A binder for this site on the phage tail tube protein (TTP) has to grip a surface with little hydrophobic bulk. Its loops offer aspartates, small side chains and exposed backbone, next to strands bearing threonine and valine. Burying polar groups costs them their water, so they need new hydrogen-bond partners. Every change in binding described here comes from computational assessment of predicted interfaces; neither structures nor outcomes are measured.

Target sequence: MRDLHNNIHPKRVISPVSVSDNTAQVGQIIDRQGYESLEYIIATGSLADADVTFTVLLEESDDSGMSPASAVDDADLLGTEALAGFQYDDDNKTRKLGYKGNKRYTRLTITPVGNTSAALLCAVAVLGDPANAPTDNPPE

Starting antibody Fv: VH: QVQLQESGPGLVKPSETLSLTCTVSGFSLSKAIVNWVRQAPGKGLEWLGVIKDKGITYYNTPFTSRLTISVDTSKNQFSLKLSSVTAADTAVYYCARGVSGSLDHWGQGTLVTVSS VL: EIVLTQSPDFQSVTPKEKVTITCRASQSAIFLMHWYQQKPDQSPKLLIKHASTLASGIPSRFSGSGSGTDFTLTINSLEAEDAATYYCQQLDGNSLTFGQGTKLEIK

Antibody residues carry HC or LC for the heavy or light chain, and unprefixed residues belong to the target. Numbering is sequential along each chain. Each variant is compared with the parent sequence, the best design up to that point.

HC V99H/LC G93T is predicted to be severely damaging. In the parent sequence, HC Val99 in CDR-H3 rests against Tyr88 and hydrogen-bonds to Asp51 through its backbone, while LC Gly93 in CDR-L3 pairs backbone to backbone with Gly114. The variant cannot be placed reliably on the target. A polar ring may suit the first position poorly, or a branched side chain may distort the second, but the effects cannot be separated.

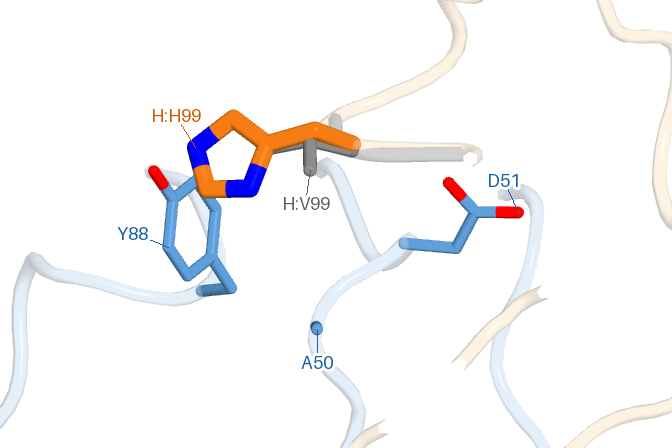
HC V99H is overlaid on the parent pose near Ala50, Asp51 and Tyr88, with the old side chain gray, the new one orange and target residues blue. In every panel, a dashed line is a polar contact in that particular model; the text goes by what most predictions agree on, which may be fewer bonds.

HC K52R, in CDR-H2, is expected to hurt badly. HC Lys52 forms a salt bridge with Asp49, hydrogen-bonds to the Gly114 backbone and lies against Thr116. Arginine keeps the charge, yet no dependable binding mode emerges, suggesting that its broader guanidinium group fits less well between these target loops.

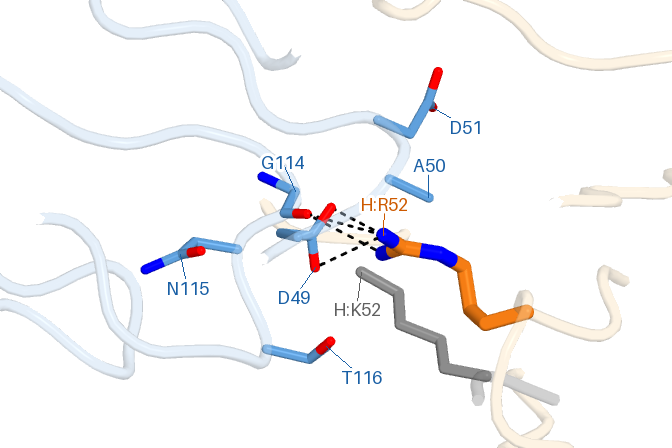
HC K52R is shown with Asp49, Asp51, Gly114 and Thr116.

HC V99L gives a better predicted binder. Like valine, leucine touches Tyr88 and keeps the backbone hydrogen bond to Asp51. The unchanged contacts do not explain the gain, though a longer aliphatic side chain may meet the aromatic ring more snugly. This mutation joins the parent sequence.

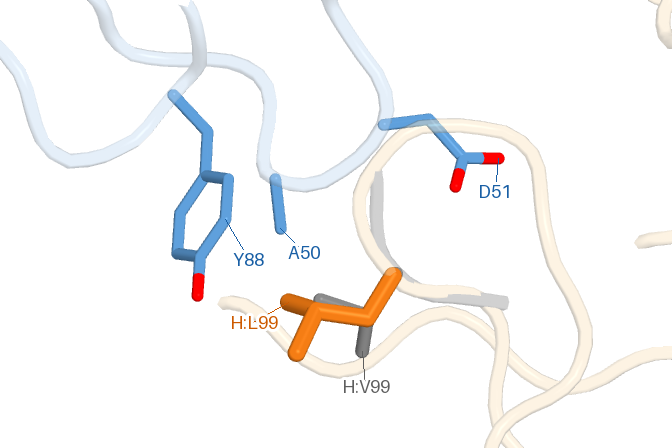
HC V99L is shown beside Ala50, Asp51 and Tyr88.

HC S102H, in CDR-H3, is predicted to be tolerated, with essentially no change. HC Ser102 only grazes Asp51, and histidine finds no lasting partner. A hydrogen bond appears elsewhere, between LC Asn94 and Asn22, without a net benefit. The parent sequence keeps serine.

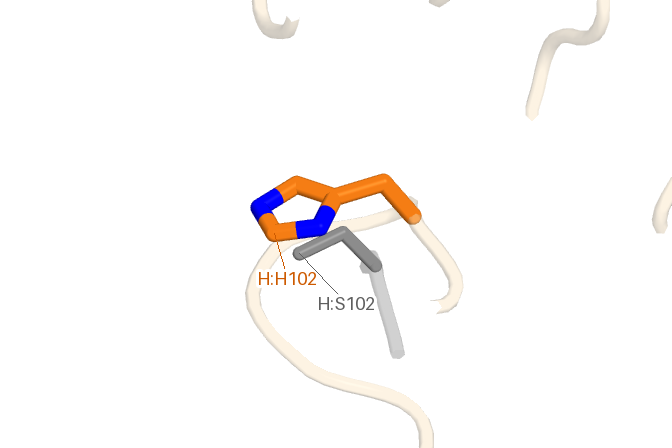
HC S102H is shown with no target residue close enough to draw.

HC K31R/LC I30F is predicted to be advantageous. In CDR-H1, HC Lys31 merely brushes Ala50, whereas arginine hydrogen-bonds to the backbone of Leu47 and Ala48. Guanidinium is well suited to bridging neighbouring carbonyls on an exposed loop. In CDR-L1, LC Phe30 takes over the isoleucine's contact with Thr55, offering that strand a broader face. Either mutation may account for the gain, and both are carried forward.

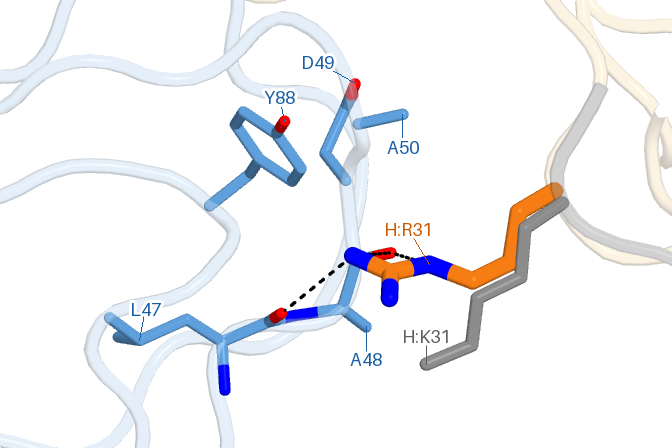
HC K31R is shown with Leu47, Ala48, Asp49, Ala50 and Tyr88.

With LC L32G, the antibody becomes a far poorer predicted binder. LC Leu32 in CDR-L1 covers Thr53, Thr55 and Val113, whose methyl groups offer a small nonpolar patch on the strands. The glycine variant has no trustworthy pose, plausibly because it uncovers this patch and loosens the antibody loop.

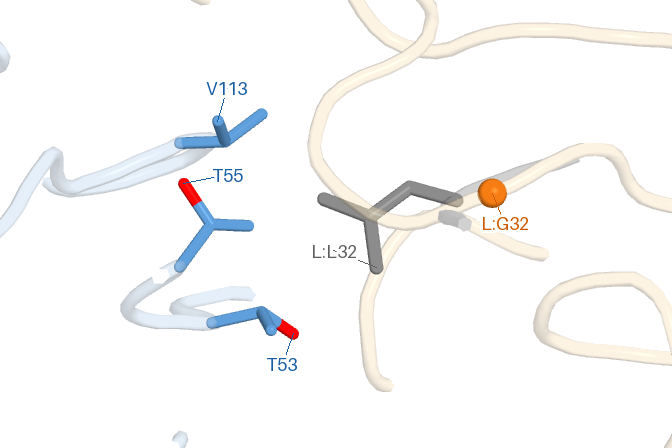
LC L32G is overlaid on the parent pose beside Thr53, Thr55 and Val113.

HC S100K/LC L32Y is predicted to be very harmful. HC Ser100 in CDR-H3 hydrogen-bonds to Gln87 and, through its backbone, to Ala50 and Asp51, while leaning on Tyr88. Lysine retains only the Ala50 and Tyr88 contacts. LC Tyr32 leaves the strand patch and just skims Gln87. Bonds from HC Arg31 to the Leu47 backbone and from HC Gly101 to the Asp51 backbone also vanish, so one or both larger side chains may push the interface out of register.

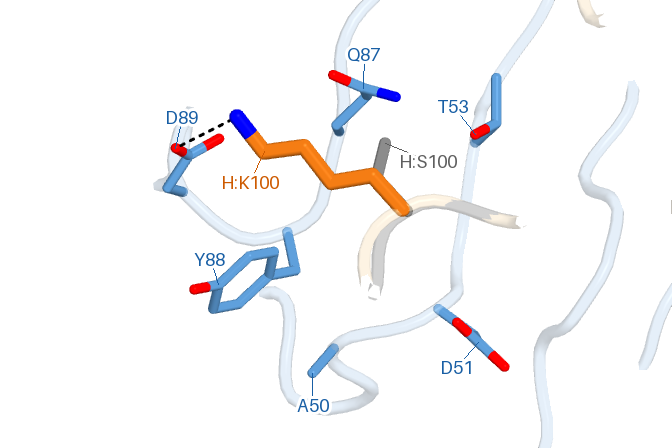
HC S100K is shown with Ala50, Asp51, Thr53, Gln87 and Tyr88.

The HC I33L/S102N variant is expected to hurt binding greatly. HC Ile33 in CDR-H1 sits against Ala50 and Asp51, while leucine reaches only Asp51, and HC Asn102 makes no stable contact. HC Ser100 switches its backbone pairing from Ala50 to Asp51, HC Gly101 loses its own pairing with Asp51, and HC Arg31 releases Ala48. This suggests that the target loop slips along CDR-H3, though neither mutation can be singled out.

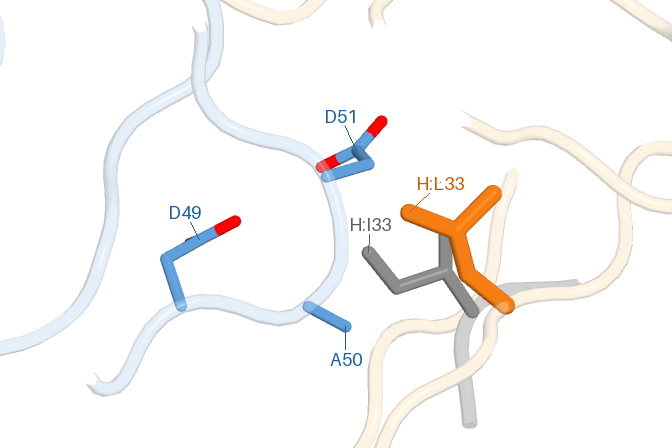
HC I33L is shown next to Asp49, Ala50 and Asp51.

HC I33H/S102K yields a much poorer predicted binder. HC His33 keeps contact with Ala50 and Asp51 and adds a hydrogen bond to Asp51, which also gains a salt bridge from HC Lys52. HC Lys102 has no consistent partner. Meanwhile, HC Arg31 loses its hold on Leu47 and Ala48, and the HC Leu99 backbone lets go of Asp51. The new polar contacts apparently fail to repay the lost backbone bonds.

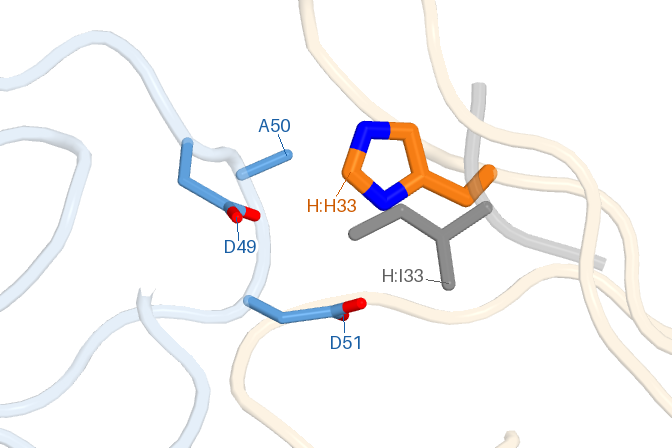
HC I33H is shown next to Asp49, Ala50 and Asp51.

HC I33V/Y58F is expected to help. HC Val33 touches Asp51 but no longer Ala50, so losing that contact is unlikely by itself to explain the leucine variant's result. Valine keeps isoleucine's beta branch with less bulk, which may let the target loop settle. In CDR-H2, HC Phe58 lies against Thr116 as tyrosine does, suggesting the hydroxyl is dispensable. The contacts do not reveal which mutation matters more, and both enter the parent sequence.

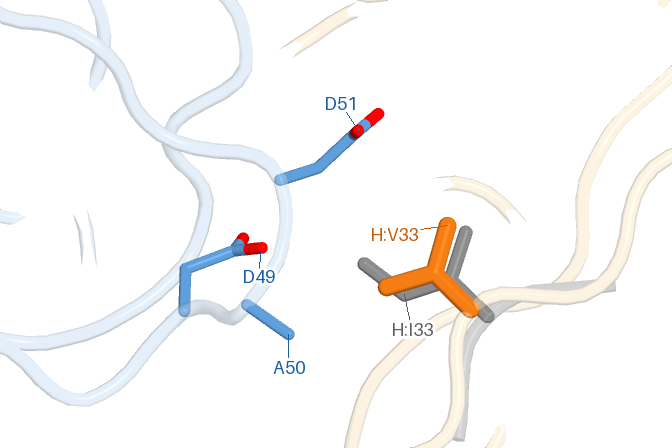
HC I33V is shown next to Asp49, Ala50 and Asp51.

Combining mutations as HC K52I/S100F is predicted to be highly damaging. Isoleucine cannot supply the lysine's salt bridge to Asp49 or its hydrogen bond to Gly114. Phenylalanine cannot replace the hydroxyl of HC Ser100, which in this parent sequence bonds to Thr53 as well as Gln87. No convincing complex is predicted, and either loss of polar pairing could be responsible.

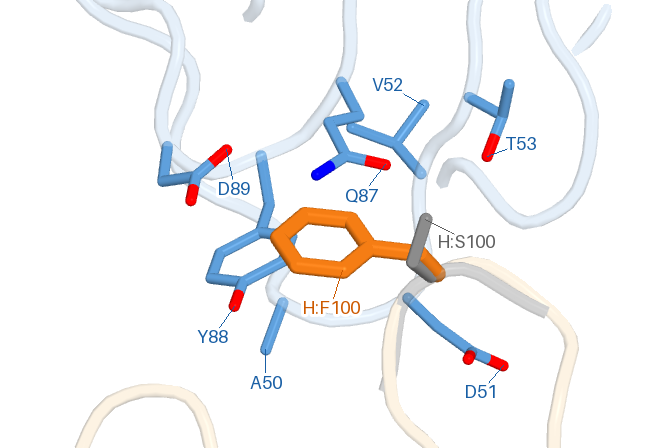
HC S100F is overlaid on the parent pose near Ala50, Asp51, Thr53, Gln87 and Tyr88.

HC G98H, in CDR-H3, makes a poorer predicted binder. Glycine hardly meets Asp51, whereas histidine presses against it and forms a hydrogen bond. HC Asp53 also comes into contact with Ala50, and LC Asn94 with Gly114. However, HC Arg31 loses its bonds to Leu47 and Ala48, and HC Leu99 loses the contact it has by now with Ala50. The added bulk probably displaces the target loop.

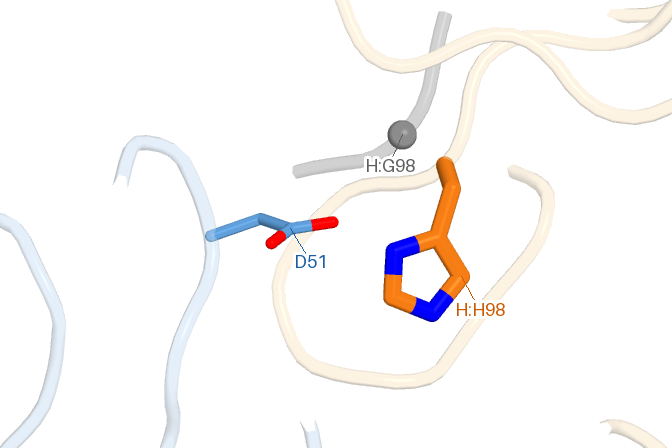
HC G98H is shown with Asp51.

HC R31K/K52R is predicted to be strongly harmful. HC Lys31 still touches Ala50 but gives up the backbone bonds to Leu47 and Ala48. HC Arg52 keeps the lysine's contacts and adds a salt bridge to Asp51. Around it, HC Asp53 moves against Ala50 and near the like-charged Asp49, HC Leu99 loses Ala50, and HC Ser100 loses its Ala50 bond and Tyr88 contact. Together with HC K52R alone, this suggests that arginine disturbs the surrounding fit, although both mutations may contribute here.

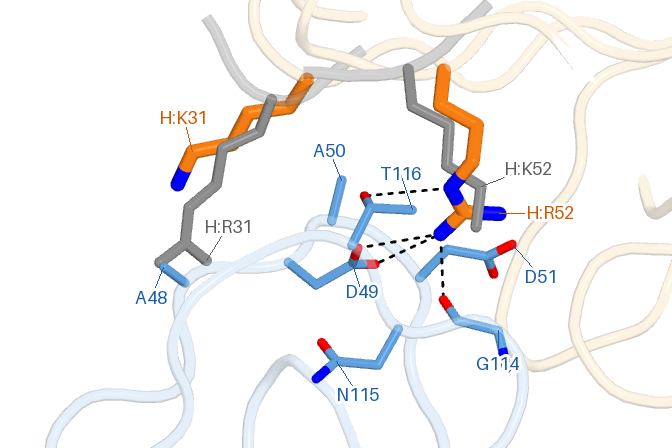
HC R31K/K52R is shown with Ala48, Asp49, Ala50, Asp51, Gly114 and Thr116.

HC S100Y is expected to hurt severely. The serine's bonds to Ala50, Asp51, Thr53 and Gln87 place it at the centre of the interface, and with tyrosine there is no reliable pose. Tyrosine has a hydroxyl too, but on a much longer, rigid side chain. Limited room would fit this result and those of the lysine and phenylalanine variants.

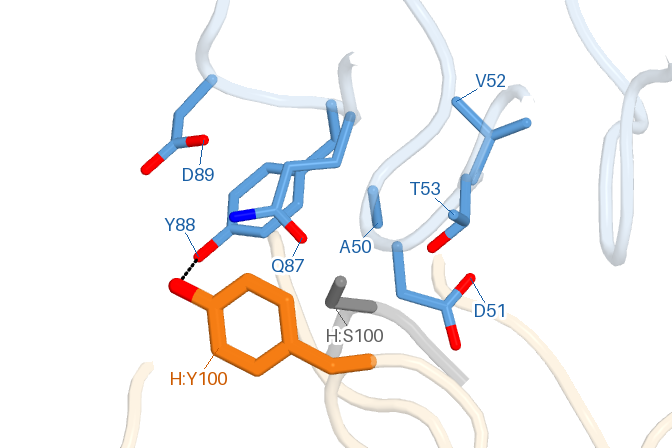
HC S100Y is shown with Ala50, Asp51, Thr53, Gln87 and Tyr88.

HC R31F produces a far poorer predicted binder. Arginine bonds to the Leu47 and Ala48 backbone and rests on Ala50, while the phenylalanine variant cannot be positioned with confidence. The likely cause is that the ring offers neither hydrogen-bond donors nor positive charge to this acidic loop.

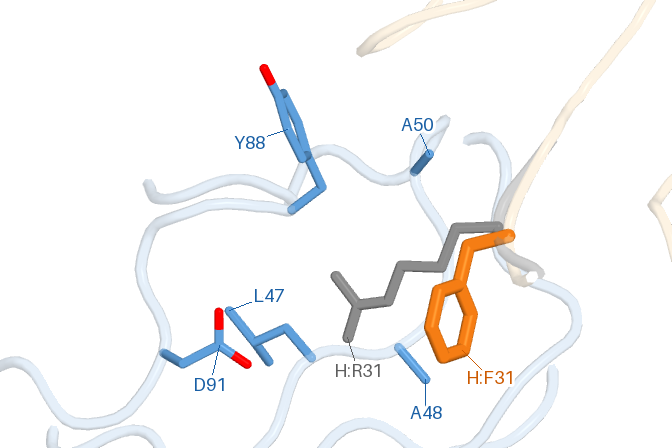
HC R31F is overlaid on the parent pose near Leu47, Ala48, Ala50, Tyr88 and Asp91.

The best design overall carries HC K31R/I33V/Y58F/V99L and LC I30F. It is a far better predicted binder than the starting antibody, with moderate confidence in its modelled interface.

Final sequence: VH: QVQLQESGPGLVKPSETLSLTCTVSGFSLSRAVVNWVRQAPGKGLEWLGVIKDKGITFYNTPFTSRLTISVDTSKNQFSLKLSSVTAADTAVYYCARGLSGSLDHWGQGTLVTVSS VL: EIVLTQSPDFQSVTPKEKVTITCRASQSAFFLMHWYQQKPDQSPKLLIKHASTLASGIPSRFSGSGSGTDFTLTINSLEAEDAATYYCQQLDGNSLTFGQGTKLEIK

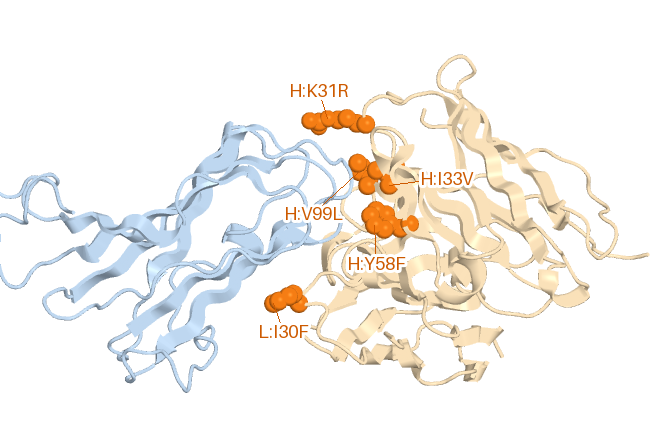
The final complex shows the target in pale blue, the binder in pale orange and side chains that differ from the start as orange spheres.

Against this target, the predictions favor a close fit to the loop from Leu47 to Asp51. That means arginine at HC 31 for the backbone carbonyls, lysine at HC 52 for Asp49 and nearby Gly114, and compact HC Gly98, HC Ser100 and HC Gly101 so that the CDR-H3 backbone can meet Ala50 and Asp51. Around this polar core they favor nonpolar contacts: a small beta-branched residue at HC 33, leucine at HC 99 against Tyr88, phenylalanine at HC 58 against Thr116, and LC Phe30, LC Phe31, LC Leu32 and LC Leu91 over the strands. LC Gly93 adds backbone pairing with Gly114.

The predictions disfavor bulk at HC 98 or HC 100, removing the leucine at LC 32, and treating lysine and arginine as interchangeable. Extra bonds to Asp51 are not expected to help when they come at the cost of the existing backbone hydrogen bonds.